Student: A leucine on a helix of the target, a DUF5318 domain-containing protein from Actinomycetes, sits among several side chains of a designed nanobody.

The target is: MIRWRDEVDHTLARNAELARWRNGEVPAAKLRDADPRLVAAARFHGVPGDAKCPLCRTGDLRLVSWIFGENLGHRSGTACGASELAHVVAERGPCTVQTVEVCPDCRWNFRVRTATATTADAD

The starting nanobody is: EVQLVESGGGLVQPGRSLTLSCAASGFTFSTYYSGWYRQAPGKQRELVAAIYKDVIDYADSVKGRFTISRDNAKNSIYLQMNSLRPEDTALYYCAALSLDSFDSYWGQGTQVTVSS

The two are predicted to dock like this:
């Protein structure tokens, strides 16, 4: 059982950066910078998003969770599936979860949500 | 103090029109990414329309029916909503983001209800 705290919705920032790109202020290459680990995580650990890629307009977006925390050791900065996350939090304690949307086709990526995952009984 | 105040919501019949207004204080819209988002009960908040300099963006579901505009003299943005449908029923929020600080600001929302 996961309780979410300190949620930040980055969608306004995502849409603003896309507007900056459409206005010629940011090159597409700077937005299409998902590294191979992130693309693989999106394909393997990701879940389907609701929309097409905003850059290529044909790719199907995937959502992937990245977890961070000093308590996580080598798991910090890695992808984590939804059922796996509950076990990590139960065993290691609270962690930061960043939800990243990724286009595996063109390598668009953007962090759309940040939150802290805790147990329902966490302090 | 930054403040965004929406107005113009209400109950209307399908096919009718409404105009939403959002007045800003504490910053100027001309330098911000700004626009309208909406949230229906049980759904995620979604983009409706946004404006940044000469770039205007619309959700696919409202293209051709809704028009966003900005009046720099009144420091306001507007959403003209034509041909309203029951699925447009939602709480509509004015939002703005500073591209320098990445601070975001949201209004409290104005309810639009489209019903027979």
């Amino acid at each position: 059982m996961i309780r979410w705290r300190d949620e930040v919705d980055h969608t306004l920032a995502r849409n603003a950066e896309l507007a900056r790109w459409r206005n010629g202020e940011v090159p597409a290459a700077k937005l299409r910078d998902a590294d191979p680990r992130l693309v693989a995580a999106a394909r393997f650990h990701g879940v389907p998003g609701d929309a097409k890629c905003p850059l290529c307009r044909t790719g199907d977006l995937r959502l992937v969770s990245w977890i961070f925390g000093e308590n996580l050791g080598h798991r910090s900065g890695t992808a984590c599936g939804a059922s796996e996350l509950a076990h990590v939090v139960a065993e290691r304690g609270p962690c930061t979860v960043q939800t990243v949307e990724v286009c595996p086709d063109c390598r668009w990526n953007f962090r759309v949500r940040t939150a802290t995952a805790t147990t329902a009984d966490a302090d | 103090e930054v403040q965004l105040v929406e107005s113009g919501g209400g109950l209307v019949q399908p096919g009718r029109s409404l105009t939403l207004s959002c007045a800003a204080s504490g910053f100027t819209f001309s330098t911000y990414y700004s626009g309208w988002y909406r949230q229906a009960p049980g759904k995620q908040r979604e983009l409706v329309a946004a404006i940044y300099k000469d770039v205007i963006d619309y959700a696919d579901s409202v293209k051709g029916r809704f028009t966003i505009s900005r009046d720099n003299a009144k420091n306001s943005i507007y959403l003209q909503m034509n041909s309203l449908r029951p699925e447009d029923t939602a709480l509509y929020y004015c939002a703005a983001l500073s591209l320098d600080s990445f601070d975001s600001y949201w209004g409290q929302g104005t309810q639009v209800t489209v019903s027979s």

How do they meet?

Tutor: That leucine is target Leu12, touched by binder Tyr33, Tyr37, Ala95, Leu97 and Trp106. Farther along, the nanobody's CDR2 loop meets target Arg22, Asn23 and Glu25. Numbering is sequential along each chain, with no antibody scheme. Every structure and outcome here is computed, and none is measured.

Student: What does the binder mutation p.Tyr33Phe, in CDR1, do?

Tutor: It is predicted to be very harmful. Tyr33 lies against target Leu12, Asn15, Ala16 and Ala19, whereas the variant cannot be placed reliably. Phenylalanine lacks only the hydroxyl, which suggests that this group matters, although no hydrogen bond is assigned to it.

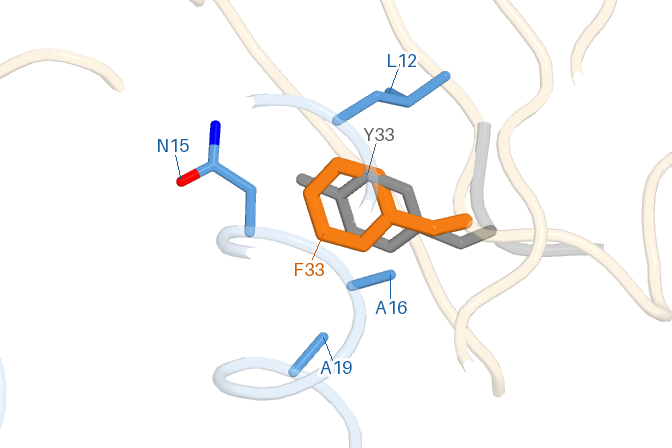
Binder p.Tyr33Phe is laid onto the earlier pose, with the old side chain gray, the new one orange, and target Leu12, Asn15, Ala16 and Ala19 blue. Each close-up shows one of several predicted models, with close polar atoms joined by dashes; only those that persist from model to model count as bonds in the text.

Student: And p.Tyr33His at the same position?

Tutor: The modelled interaction gets much weaker, with no dependable binding arrangement. Histidine offers a polar ring, but it is smaller and may not cover the target helix as tyrosine does.

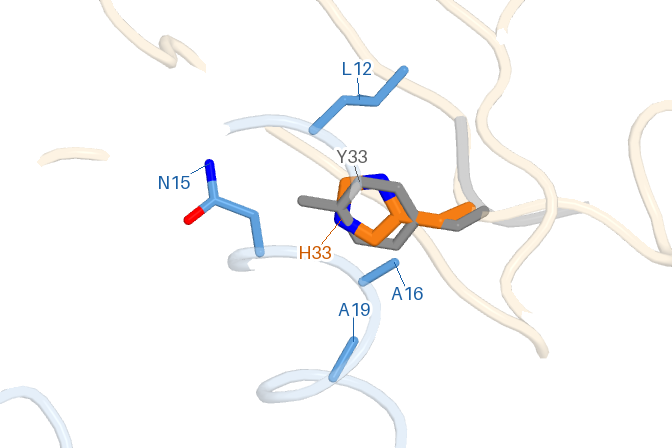
Binder p.Tyr33His is overlaid on the earlier pose beside target Leu12, Asn15, Ala16 and Ala19.

Student: What about p.Val55Glu in CDR2?

Tutor: It is predicted to impair binding severely. Valine rests against target Ala19, Arg22 and Asn23, and with glutamate the complex becomes uncertain. Despite the nearby arginine, this spot probably suits a compact nonpolar group better than a charge that needs water.

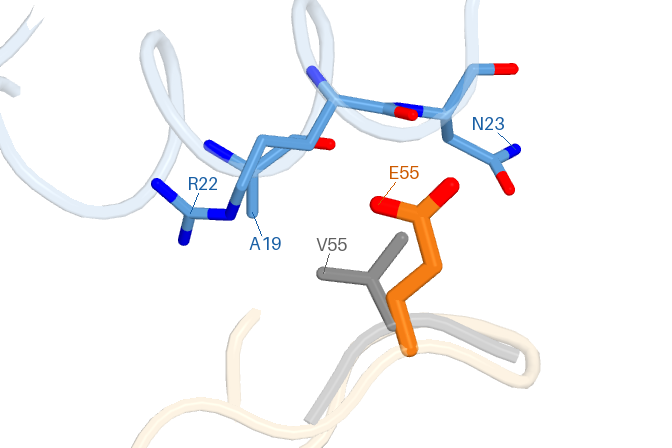
Binder p.Val55Glu appears on the earlier pose with target Ala19, Arg22 and Asn23.

Student: How does p.Ala96Ile, in CDR3, fare?

Tutor: It is predicted to be helpful, and Ile96 enters the working design. Both residues only graze target Leu12, so the contacts do not explain the gain. The branched side chain might steady the base of the loop.

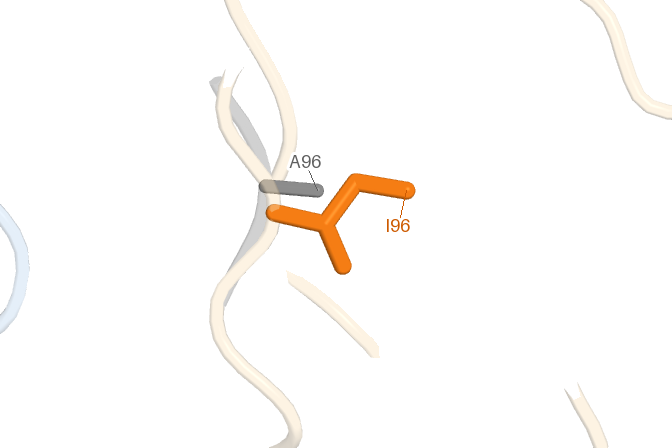
Binder p.Ala96Ile is shown with no target residue close enough to draw.

Student: What happens with p.Tyr52Ile in CDR2?

Tutor: Predicted binding is greatly impaired. Tyr52 spans target Ala19, Arg20, Asn23 and Glu25 and hydrogen-bonds to that glutamate. Isoleucine has neither the reach nor the hydroxyl, which may be why no convincing complex emerges.

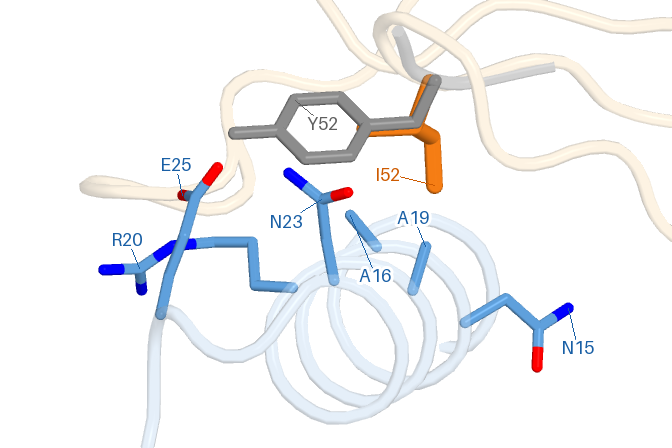
Binder p.Tyr52Ile is set on the earlier pose near target Ala19, Arg20, Asn23 and Glu25.

Student: Back in CDR3, what does p.Ile96Phe do?

Tutor: This step is predicted to be harmless, leaving things about level. Phenylalanine also just brushes target Leu12, while binder Leu97 picks up target Ala16 without evident benefit. The working design keeps Ile96.

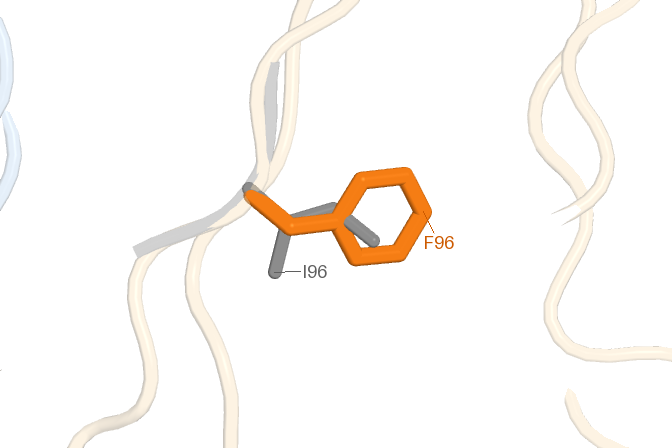
Binder p.Ile96Phe is shown with no target residue within drawing range.

Student: And p.Ser104Tyr, in the same loop?

Tutor: The modelled interaction becomes far weaker. Serine makes only glancing contact with target Leu12, and the tyrosine variant has no reliable placement. A large ring may crowd this end of the helix or reshape CDR3.

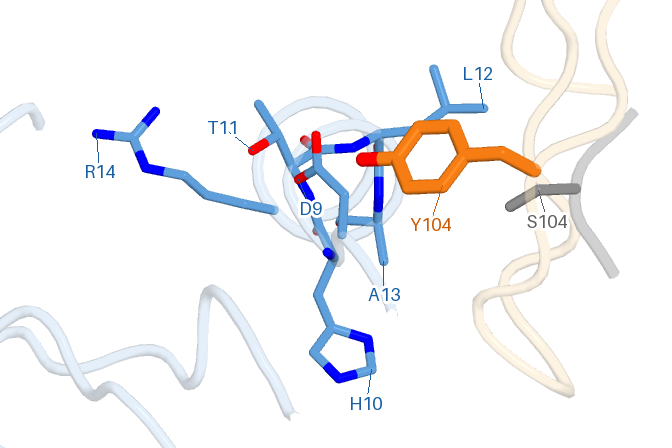
Binder p.Ser104Tyr is overlaid on the earlier pose beside target Asp9 through Arg14.

Student: What comes of p.Asp100Asn, also in CDR3?

Tutor: It is predicted to be highly harmful. Asp100 has no lasting contact with the target, so direct contacts cannot explain why the complex turns uncertain. Its charge might support the loop's shape or attract target Arg20 from a distance.

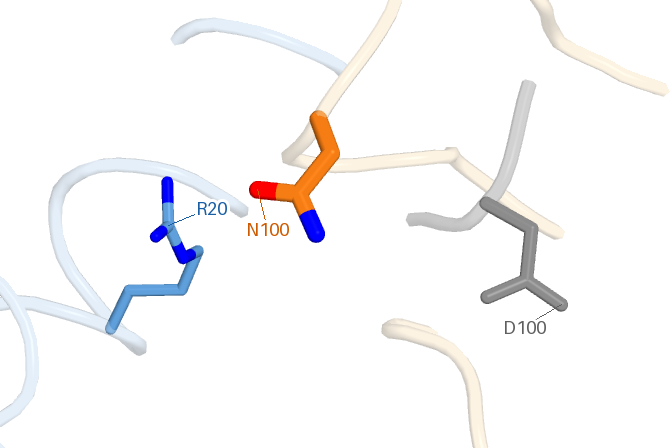
Binder p.Asp100Asn appears on the earlier pose with target Arg20.

Student: How about p.Ala95Phe, at the start of CDR3?

Tutor: That mutation is predicted to impair binding greatly. Alanine's methyl group sits against target Leu12, while phenylalanine yields no trustworthy arrangement. Both are nonpolar, so the likely problem is room for the ring.

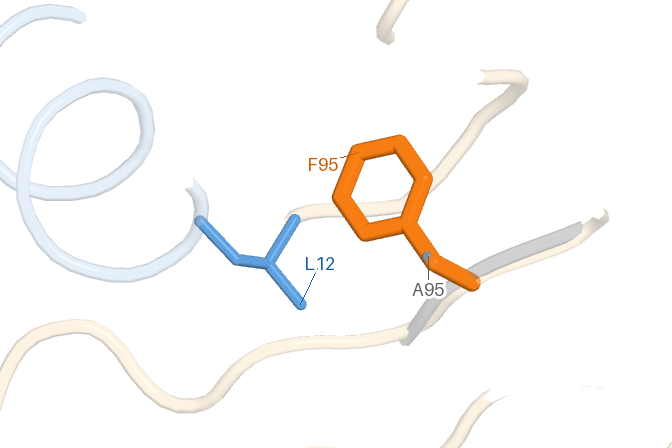
Binder p.Ala95Phe is laid onto the earlier pose next to target Leu12.

Student: What does p.Leu99Pro do in the middle of that loop?

Tutor: The modelled interaction weakens sharply. Leucine leans on target Arg20, whereas proline keeps no consistent contact. Proline is shorter and constrains the backbone, so it plausibly draws this part of the loop away from the arginine.

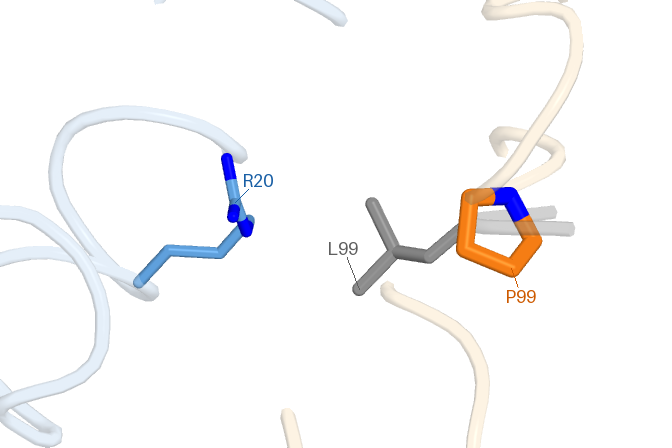
Binder p.Leu99Pro is shown with target Arg20.

Student: Returning to CDR1, what about p.Tyr33Leu?

Tutor: It is predicted to be very harmful. Tyrosine's packing along the target helix gives way to an unresolved complex. Nonpolar bulk alone seems a poor substitute for a flat ring with a polar tip.

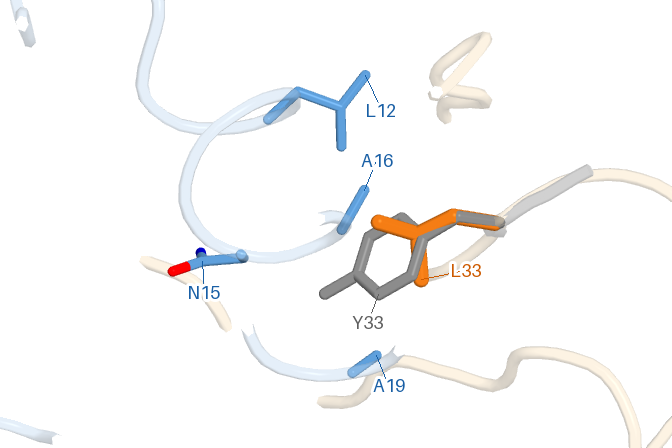
Binder p.Tyr33Leu is set on the earlier pose beside target Leu12, Asn15, Ala16 and Ala19.

Student: And p.Leu97Tyr in CDR3?

Tutor: It is predicted to improve binding, and Tyr97 joins Ile96 in the working design. Tyrosine keeps leucine's contacts with target Leu12 and Ala13 and adds Ala16. Meanwhile, binder Tyr33 loses target Leu12, and binder Val55 loses target Ala19. The small alanines probably leave a flat patch suited to a ring. Reaching Ala16 is unlikely to be the whole reason, since Leu97 also reaches it in the Phe96 variant without a gain.

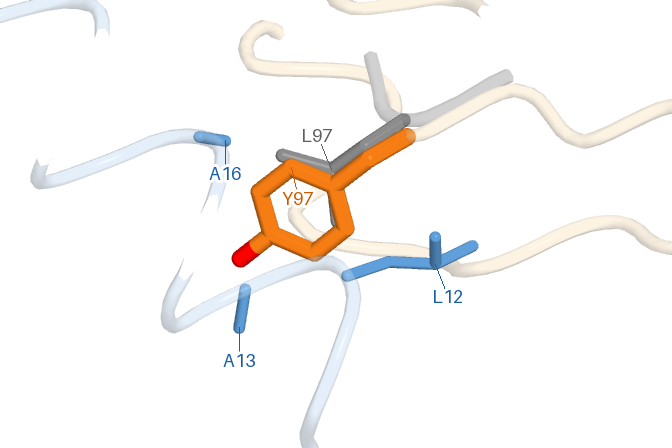
Binder p.Leu97Tyr is shown with target Leu12, Ala13 and Ala16.

Student: What follows from p.Tyr52Glu in CDR2?

Tutor: The modelled interaction gets much weaker, and the nanobody's position becomes doubtful. The ring that covers target Ala19 and Arg20 is gone, and a negative charge may repel target Glu25, tyrosine's hydrogen-bond partner.

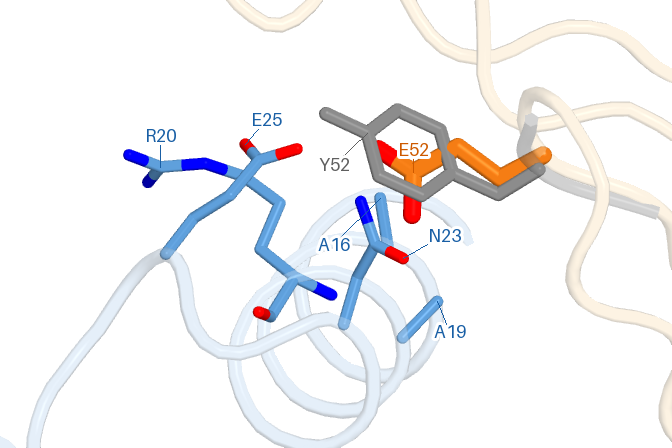
Binder p.Tyr52Glu appears on the earlier pose near target Ala19, Arg20, Asn23 and Glu25.

Student: How does p.Tyr97Trp fare in CDR3?

Tutor: This step is predicted to be strongly harmful. Tyrosine fits over target Leu12, Ala13 and Ala16, but tryptophan gives no credible fit. Since leucine and tyrosine are both accommodated, the double ring may simply be too wide.

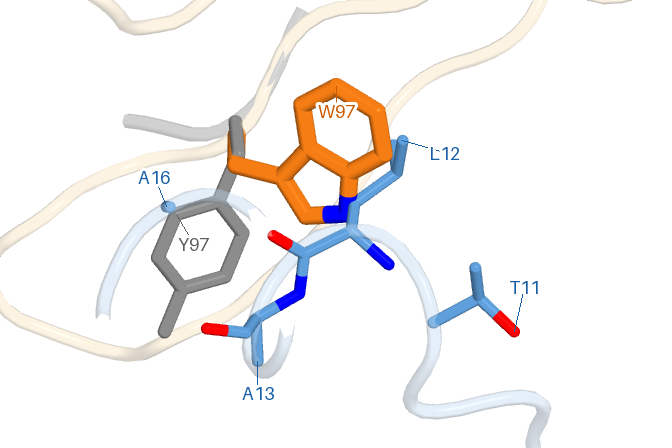
Binder p.Tyr97Trp is overlaid on the earlier pose with target Thr11, Leu12, Ala13 and Ala16.

Student: What about p.Asp57Trp in CDR2?

Tutor: It is predicted to impair binding severely. Aspartate forms a salt bridge with target Arg22, and the tryptophan variant cannot be positioned with confidence. Lost charge pairing, added bulk or both could be responsible.

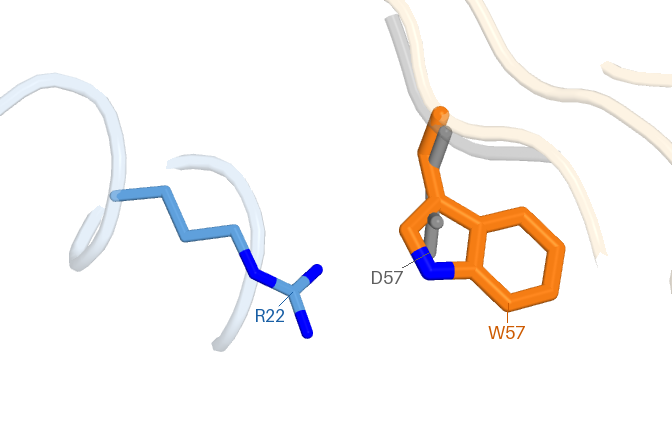
Binder p.Asp57Trp is laid onto the earlier pose beside target Arg22.

Student: And p.Tyr52Asp, in that same loop?

Tutor: The modelled interaction is far weaker, with no settled arrangement. Aspartate is probably too short to replace tyrosine's packing, and it brings a like charge toward target Glu25. Uncharged isoleucine also fares badly, so losing tyrosine itself looks like the common cause.

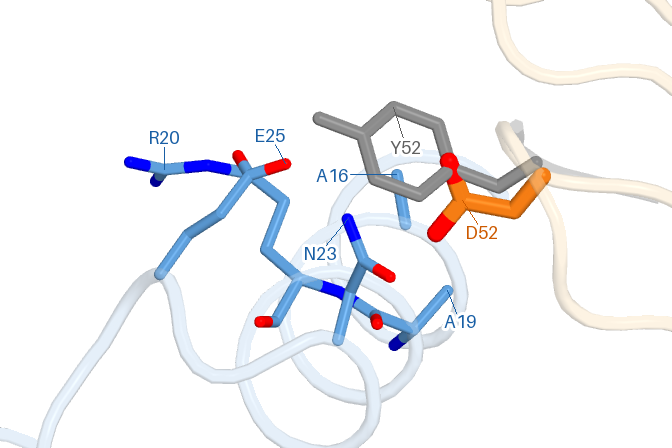
Binder p.Tyr52Asp is set on the earlier pose near target Ala19, Arg20, Asn23 and Glu25.

Student: What does p.Tyr33Phe do now that Ile96 and Tyr97 are present?

Tutor: It is again predicted to be very harmful. Tyr33 now touches target Asn15, Ala16 and Ala19, and removing its hydroxyl still leaves the complex uncertain. The CDR3 mutations apparently do not compensate.

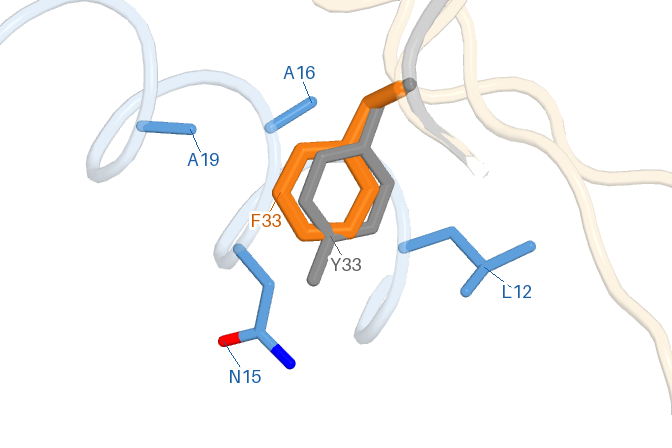
Binder p.Tyr33Phe appears on the working design's pose with target Leu12, Asn15, Ala16 and Ala19.

Student: Which design comes out best overall?

Tutor: The one carrying p.Ala96Ile and p.Leu97Tyr. Its modelled interaction is much stronger than the starting nanobody's, and its interface is predicted with confidence.

Its sequence is: EVQLVESGGGLVQPGRSLTLSCAASGFTFSTYYSGWYRQAPGKQRELVAAIYKDVIDYADSVKGRFTISRDNAKNSIYLQMNSLRPEDTALYYCAIYSLDSFDSYWGQGTQVTVSS

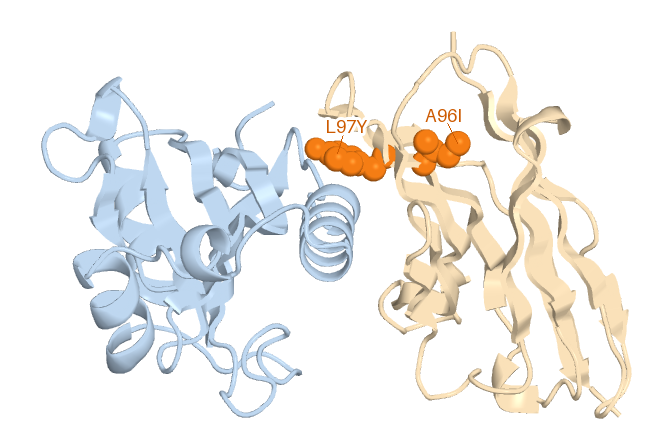
The whole final complex shows the target in pale blue and the binder in pale orange, with binder Ile96 and Tyr97 as orange spheres.

Student: So what does this target want from a binder?

Tutor: The predictions favor tyrosines along its helix: binder Tyr97 over target Leu12, Ala13 and Ala16, binder Tyr33 over target Asn15, Ala16 and Ala19, and binder Tyr52 reaching from target Ala19 to a hydrogen bond with Glu25. Around them, they favor a small Ala95, nonpolar Val55 and Leu99, and an acidic Asp57 facing target Arg22. Binder position 96 does about equally well with isoleucine or phenylalanine.

The final model also has binder Tyr37 and Trp106 against target Leu12, with Tyr37 hydrogen-bonded to target Asn15. Binder Lys53 and Arg45 form salt bridges with target Glu25 and Asp9, respectively. No step tests these binder positions.

The predictions argue against large rings at binder positions 57, 95 and 104, tryptophan at 97, acids at 52, glutamate at 55 and proline at 99. They also favor keeping Tyr33's hydroxyl and Asp100's charge, even though neither has an obvious partner on the target.